Designing a minibinder against a Saprolegniaceae glutaredoxin domain

The target is a glutaredoxin domain-containing protein from Saprolegniaceae, possibly just one domain of it. The site is a stretch of helices and loops mixing acidic, amide and hydrophobic side chains.

Target sequence: MKKCIVLVSNQSFSAENKSNTSSLNALLDAKKIKRVEVDGSAEDMVDRRNTLFGISGVRGSYPQVFLVDEGETTPRFIGLFDAIQHMNEMNDLPTDIIEQNNILTFDAVFAGTSPRLDPP

The starting binder, 71 residues in two helices: SDDEFRRLERIMRILIRIPRYFKNQLAREKRRSGSSGSLEEVLAEAMRLFRQIADYLERKIRERRRRRRQQ

Predicted complex (target, then binder):
């Protein structure tokens, strides 16, 4: 199963970062996606944060979403909240349009990610 | 049904977002390759997607109008 990692900053003063983090969490909860949060503002997470920044090429913008594919140890960067929201919106298109245009959808990208085990 | 109508509304809103979607694709390809691909190709892909969605919505509108007349 894929593992979902979300880089957040709990001590960020950015209203945009806080709003996007809240919206991302609501979306992932609705999709029943289990994830591990890495708090980039925590002093004991500095090395992990810097590694994730190196992978994404993005610093100071939160949240950042990563997936670790089954059998892999290195996360790959999926996107910021805007990218995740766009992928989710694309799920509504007819399947043939998605396939003909090679559209990335949330359901395709997050397929096989560890689900939440709790019932809704 | 209300669910079908809401889905069609969400699809229609994708049309408004198509320019942003392809702008983001251009930026991603530029970062990956160090240069953008052909602008003409990206625009053609955008127009193809737009037309396909518009055609789908027109078919659904005609289907709903026919069902209403037969009720």
């Amino acid at each position: 199963m894929k593992k979902c990692i979300v880089l957040v900053s709990n001590q960020s003063f950015s209203a945009e970062n806080k709003s996007n983090t809240s919206s991302l969490n609501a979306l992932l909860d609705a999709k029943k996606i289990k994830r591990v949060e890495v708090d980039g503002s925590a002093e004991d997470m500095v090395d992990r944060r810097n590694t994730l920044f190196g992978i994404s090429g993005v610093r100071g913008s939160y949240p950042q979403v990563f997936l670790v594919d089954e059998g892999e140890t290195t996360p790959r960067f999926i996107g910021l909240f805007d990218a995740i929201q766009h992928m989710n919106e694309m799920n509504d298109l007819p399947t043939d349009i998605i396939e003909q245009n090679n559209i990335l959808t949330f359901d395709a990208v997050f397929a096989g990610t560890s689900p939440r085990l709790d019932p809704p | 049904s209300d669910d079908e109508f809401r889905r069609l509304e969400r699809i229609m809103r994708i049309l408004i977002r198509i320019p942003r979607y392809f702008k983001n694709q251009l930026a991603r390809e530029k970062r990956r390759s160090g240069s953008s691909g052909s602008l003409e190709e990206v625009l053609a892909e955008a127009m193809r997607l737009f037309r396909q969605i518009a055609d789908y919505l027109e078919r659904k509108i005609r289907e709903r109008r026919r069902r209403r007349r037969q009720q």

The structures are computed, and the binding effects, however plausible, are predictions rather than measurements. Each mutant is compared with the parent sequence, the best design so far. Mutations always name binder residues.

1. Relative to the parent sequence, is p.Tyr21Arg + p.Glu45Asp + p.Ile53Leu a tighter or a looser binder? Ile53 rests on target Leu93, while Tyr21 and Glu45 make no lasting contact. Result: Looser, by prediction, and without a reliable pose. Leucine's different branching may fit Leu93 poorly, but any of the mutations could be responsible.

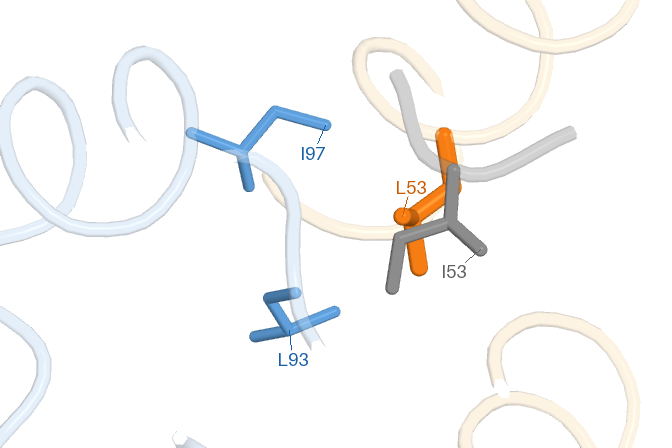
Position 53 in p.Ile53Leu beside target Leu93 and Ile97, with the old side chain gray, the new one orange and target residues blue. These views use one predicted model apiece and draw its polar contacts as dashes; some don't hold up in repeat predictions, and the text doesn't count them.

2. Does p.Ile18Leu gain or lose affinity? Ile18, in the first helix, has no steady partner on the target. Result: It gains predicted affinity and becomes the parent sequence. Leu18 grazes target His86, and binder Tyr21 now packs against that histidine. The benefit may be indirect, with leucine helping the neighbouring aromatic ring settle.

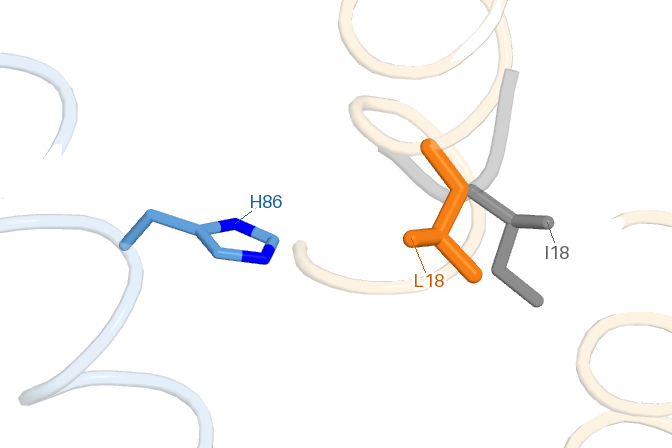
The p.Ile18Leu mutation near target His86.

3. Would p.Ile14Val + p.Tyr21Ile + p.Gln52Leu strengthen the grip? Ile14 lies against target Glu89, Met90 and Leu93, and Tyr21 against His86. Gln52 touches target Ile97 and hydrogen-bonds to Gln100 and Asn101. Result: No, the modelled grip weakens greatly, and no convincing pose emerges. Reduced packing and the loss of a hydrogen-bonding amide could both contribute.

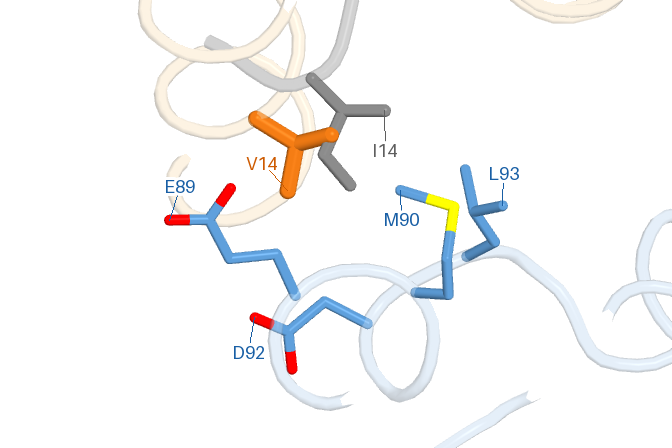
The p.Ile14Val mutation with target Glu89, Met90, Asp92 and Leu93.

4. Does p.Arg10Lys + p.Leu18Asp + p.Leu49Phe bring stronger binding? Arg10 packs and forms a salt bridge with target Asp92, Leu18 brushes His86, and Leu49 sits against Asn101 and Ile103. Result: No, predicted binding weakens sharply, leaving the placement uncertain. Aspartate adds charge near an acidic surface and phenylalanine adds bulk, but their effects cannot be separated from the lysine's.

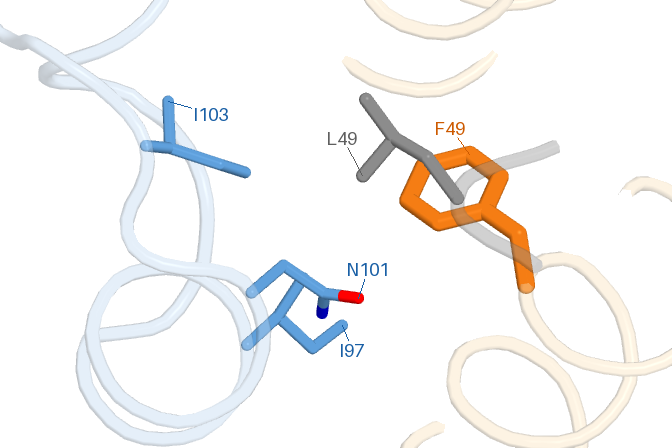
The p.Leu49Phe mutation with target Ile97, Asn101 and Ile103.

5. Is p.Ile53Lys tighter or looser than the parent sequence? Ile53, in the second helix, packs against target Leu93. Result: Far looser in the prediction, with no dependable pose. This lone mutation suggests that a long, charged side chain is ill suited to the hydrophobic patch around Leu93.

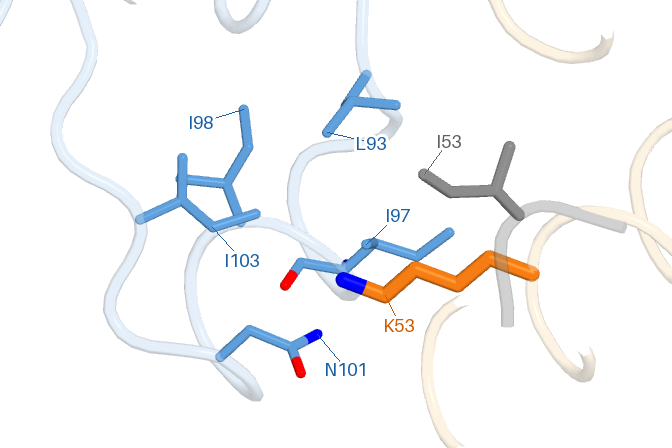
The p.Ile53Lys mutant laid onto the parent's pose, with target Leu93, Ile97, Ile98, Asn101 and Ile103.

6. Does affinity rise or fall with p.Ile14Thr + p.Arg17Ala? Ile14 covers target Glu89, Met90 and Leu93, while Arg17 leans on Glu89 and pairs with its charge. Result: Computed affinity falls steeply, and the binder cannot be placed with confidence. Threonine offers less hydrophobic surface and alanine cannot form a salt bridge, so either may be costly.

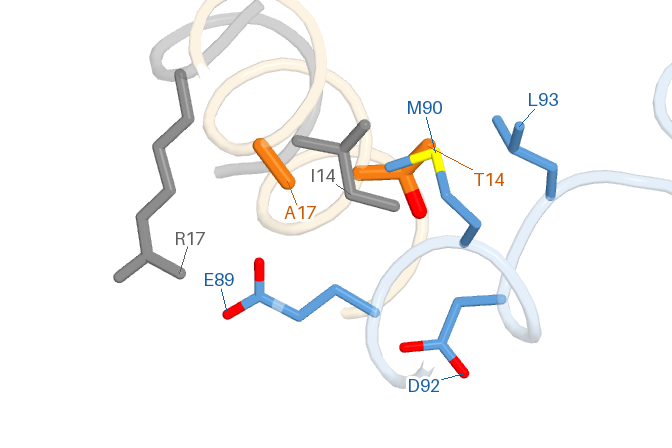
The p.Ile14Thr + p.Arg17Ala mutations with target Glu89, Met90, Asp92 and Leu93.

7. Would p.Ile14Tyr + p.Leu49Tyr firm up the grip? Ile14 meets target Glu89, Met90 and Leu93, and Leu49 meets Asn101 and Ile103. Result: No, the predicted grip is much weaker, with no trustworthy pose. One or both rings may be too bulky for spaces that aliphatic side chains already fill.

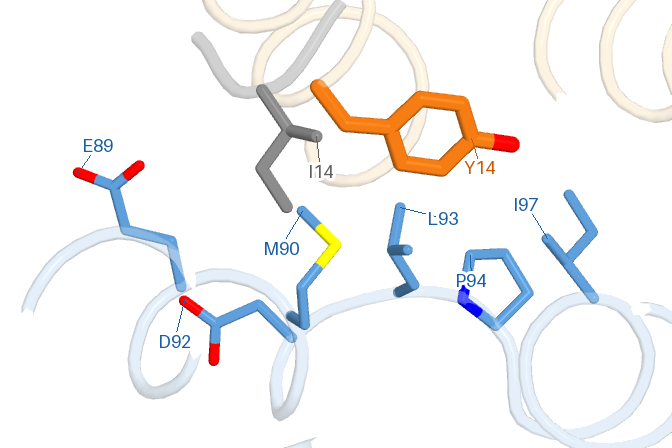
The p.Ile14Tyr mutation with target Glu89, Met90, Asp92, Leu93, Pro94 and Ile97.

8. Does stronger binding follow from p.Ile14Trp + p.Arg17Asn? Ile14 packs on the same target patch, and Arg17 makes its salt bridge to Glu89. Result: No, modelled binding weakens greatly and the pose is unresolved. Tryptophan may crowd the patch, and asparagine is short and uncharged. Smaller and larger residues at 14 have both fared badly, though always alongside other mutations.

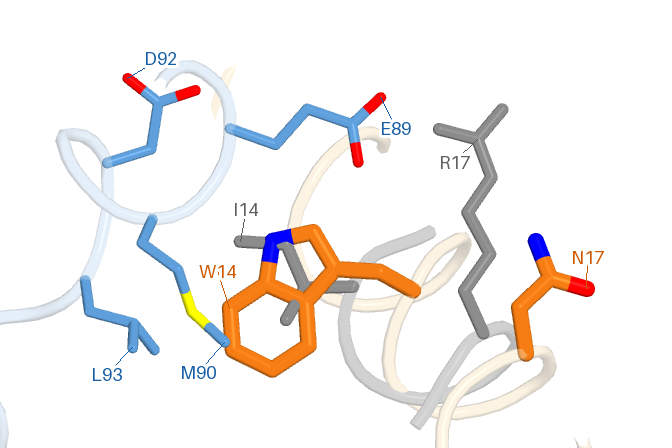
The p.Ile14Trp + p.Arg17Asn mutations with target Glu89, Met90, Asp92 and Leu93.

9. Is p.Tyr56Glu a tighter or a looser binder? Tyr56, in the second helix, lies against target Pro94. Result: Much looser by prediction, with no reliable placement. Aromatic rings pack well on proline, and glutamate probably trades that fit for a charge in nonpolar surroundings.

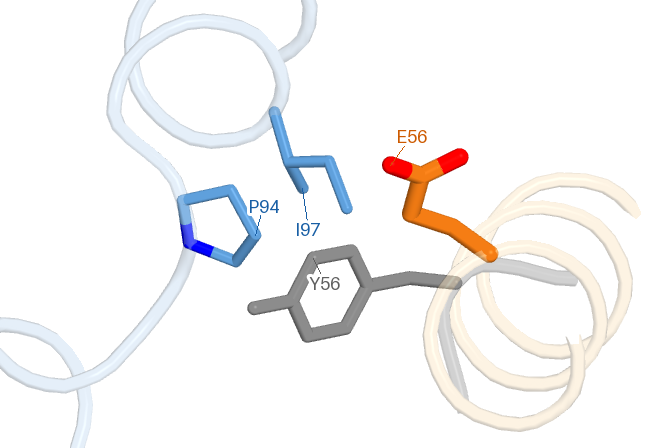
The p.Tyr56Glu mutant laid onto the parent's pose, with target Pro94 and Ile97.

10. Does p.Gln52Arg gain or lose affinity? Gln52 rests on target Ile97 and hydrogen-bonds to Gln100 and Asn101. Result: It loses a great deal of predicted affinity, and no firm pose is found. Arginine can donate hydrogen bonds, but its length or positive charge may not suit this spot.

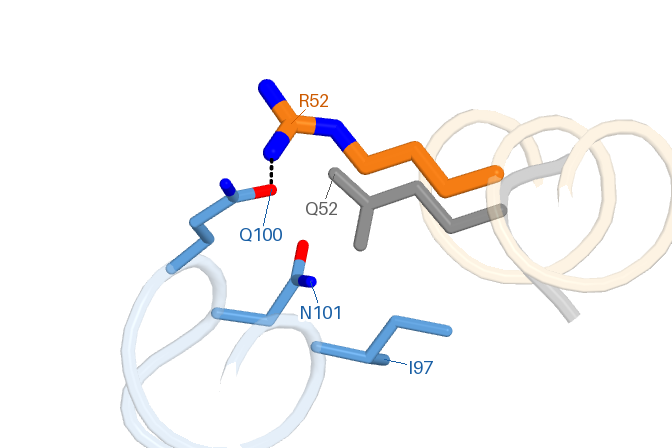
The p.Gln52Arg mutation with target Ile97, Gln100 and Asn101.

11. Would p.Arg7Tyr + p.Phe22Tyr + p.Ile53Val strengthen the hold? Arg7 hydrogen-bonds to the backbone of target Asp92, Phe22 has no steady contact, and Ile53 packs on Leu93. Result: Yes, predicted binding strengthens, and this becomes the parent sequence. Tyr7 keeps the backbone bond, Tyr22 stays clear, and Val53 lightly touches target Leu93 and Ile97. Binder Ile11 gains packing on Leu93, and Arg28 a salt bridge to target Asp82. Binder Arg10, Ile14 and Arg17 lose packing on Asp92, Met90 and Glu89, respectively. The binder may have reseated slightly, though no single mutation can be credited.

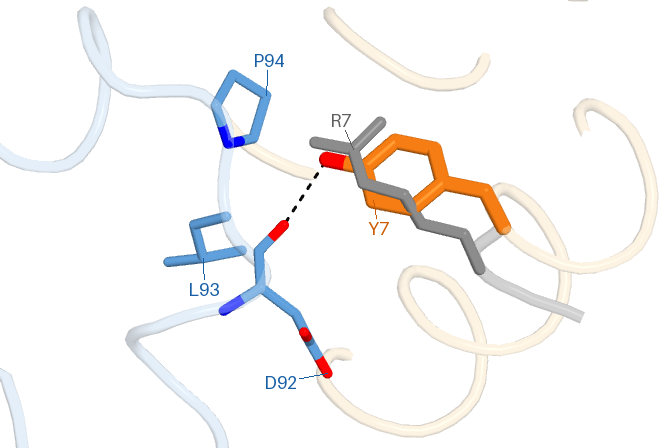
The p.Arg7Tyr mutation with target Asp92, Leu93 and Pro94.

12. Does p.Tyr7Phe + p.Arg17Thr + p.Tyr21Phe produce stronger binding? Tyr7 bonds to the backbone of target Asp92, Arg17 pairs with Glu89, and Tyr21 packs on His86. Result: No, computed binding is far weaker and the pose doubtful. Two hydroxyls and a charge disappear together, and the lost bonding at 7 and 17 is a plausible cause.

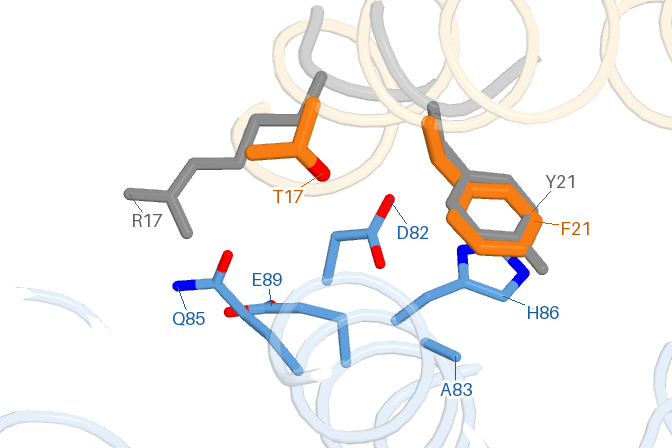
The p.Tyr21Phe + p.Arg17Thr mutations with target Asp82, Ala83, Gln85, His86 and Glu89.

13. Is p.Gly37Glu + p.Gln52Asp tighter or looser? Gly37 makes no lasting contact, while Gln52 now touches target Ile97 and hydrogen-bonds to Asn101. Result: Tighter by prediction, so both mutations join the parent sequence. Asp52 keeps those contacts, and Glu37 makes none. Binder Leu49 picks up packing on Asn101, and Val53 on Ile97. A shorter hydrogen-bond acceptor may let the helix sit closer, or glutamate may steady the helix better than glycine.

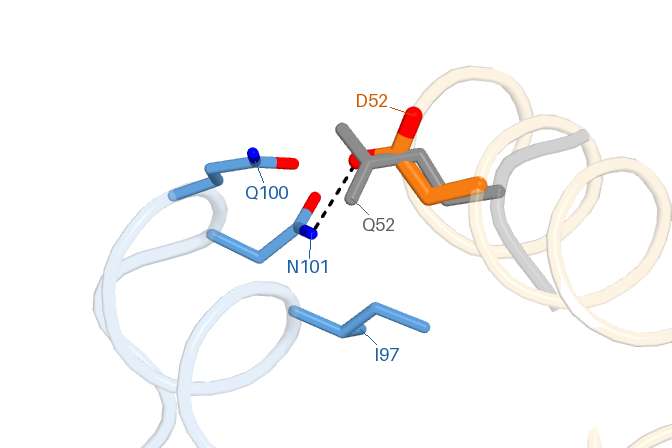
The p.Gln52Asp mutation with target Ile97, Gln100 and Asn101.

14. Does p.Arg48Lys + p.Arg64Leu + p.Arg69Gly gain or lose affinity? Arg48 skims target Asn101, and the other two have no steady partner. Result: It loses predicted affinity heavily. Lys48 skims target Gln100 and Asn101, while Leu64 and Gly69 stay clear. Binder Arg10 and Ile14 gain packing on target Asp92, and Arg17 on Glu89, while Val53 leaves Ile97. These shifts do not explain so large a drop.

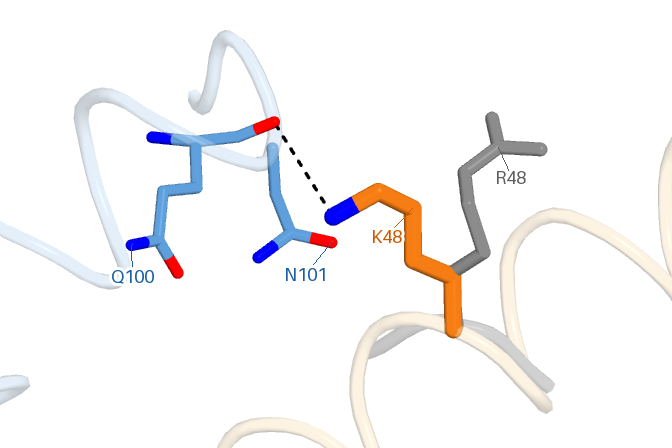
The p.Arg48Lys mutation with target Gln100 and Asn101.

15. Would p.Ala46Gly + p.Arg48Lys strengthen the grip? Ala46 has no steady contact, and Arg48 just reaches target Asn101. Result: Yes, the modelled grip strengthens, giving a new parent sequence. Lys48 hydrogen-bonds to the backbone of target Gln100, Gly46 stays clear, and binder Val53 shifts its packing from Ile97 to Leu93. The new bond may help, but mutant 14 also carried this lysine, so the accompanying mutations evidently matter.

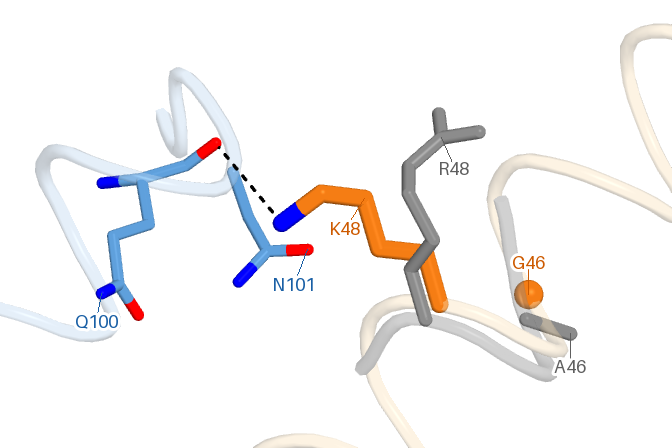
The p.Arg48Lys + p.Ala46Gly mutations with target Gln100 and Asn101.

16. Does p.Arg20Ala + p.Lys23Gly + p.Arg69Gly bring stronger binding? None of these residues steadily touches the target. Result: No, predicted binding roughly matches the parent sequence, which is retained. The replacements also stay clear, although binder Tyr21 gains packing on target Ala83, Gln25 a hydrogen bond to Asp82, and Val53 packing on Ile97. Tolerance of Gly69 here casts suspicion on p.Arg64Leu in mutant 14, without proving it.

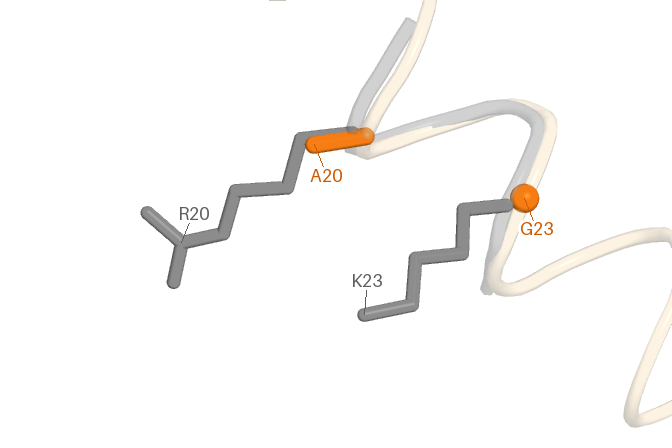
The p.Arg20Ala + p.Lys23Gly mutations, with no target residue near enough to draw.

The best design is mutant 15, which also carries the mutations of mutants 2, 11 and 13. It is predicted to bind far better than the start, with a confidently modelled interface.

Final sequence: SDDEFRYLERIMRILIRLPRYYKNQLAREKRRSGSSESLEEVLAEGMKLFRDVADYLERKIRERRRRRRQQ

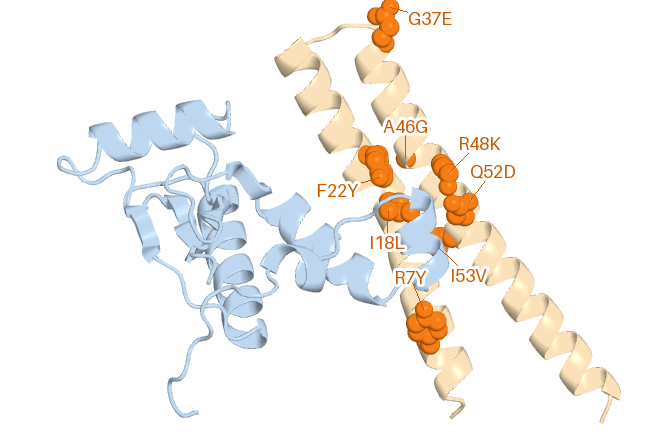
The final complex, with the target pale blue, the binder pale orange and side chains that differ from the start as orange spheres.

What does this target want? The predictions favor an aliphatic centre, with binder Ile11, Ile14 and Val53 around target Leu93, and Leu49 against Asn101 and Ile103. Aromatic rings flank it, binder Tyr21 on target His86 and Tyr56 on Pro94 and Ile97, while leucine is preferred to isoleucine at 18.

Binder arginines at 10, 17 and 28 pair with target Asp92, Glu89 and Asp82, respectively. Binder Tyr7 and Lys48 hydrogen-bond to the target backbone at Asp92 and Gln100, and the short Asp52 bonds to Asn101.

The clearest predicted things to avoid are lysine at 53, glutamate at 56 and arginine at 52, each tested alone. Resizing Ile14, putting a ring at 49 and removing Arg17 also look unfavorable, though that evidence comes only from combined mutations.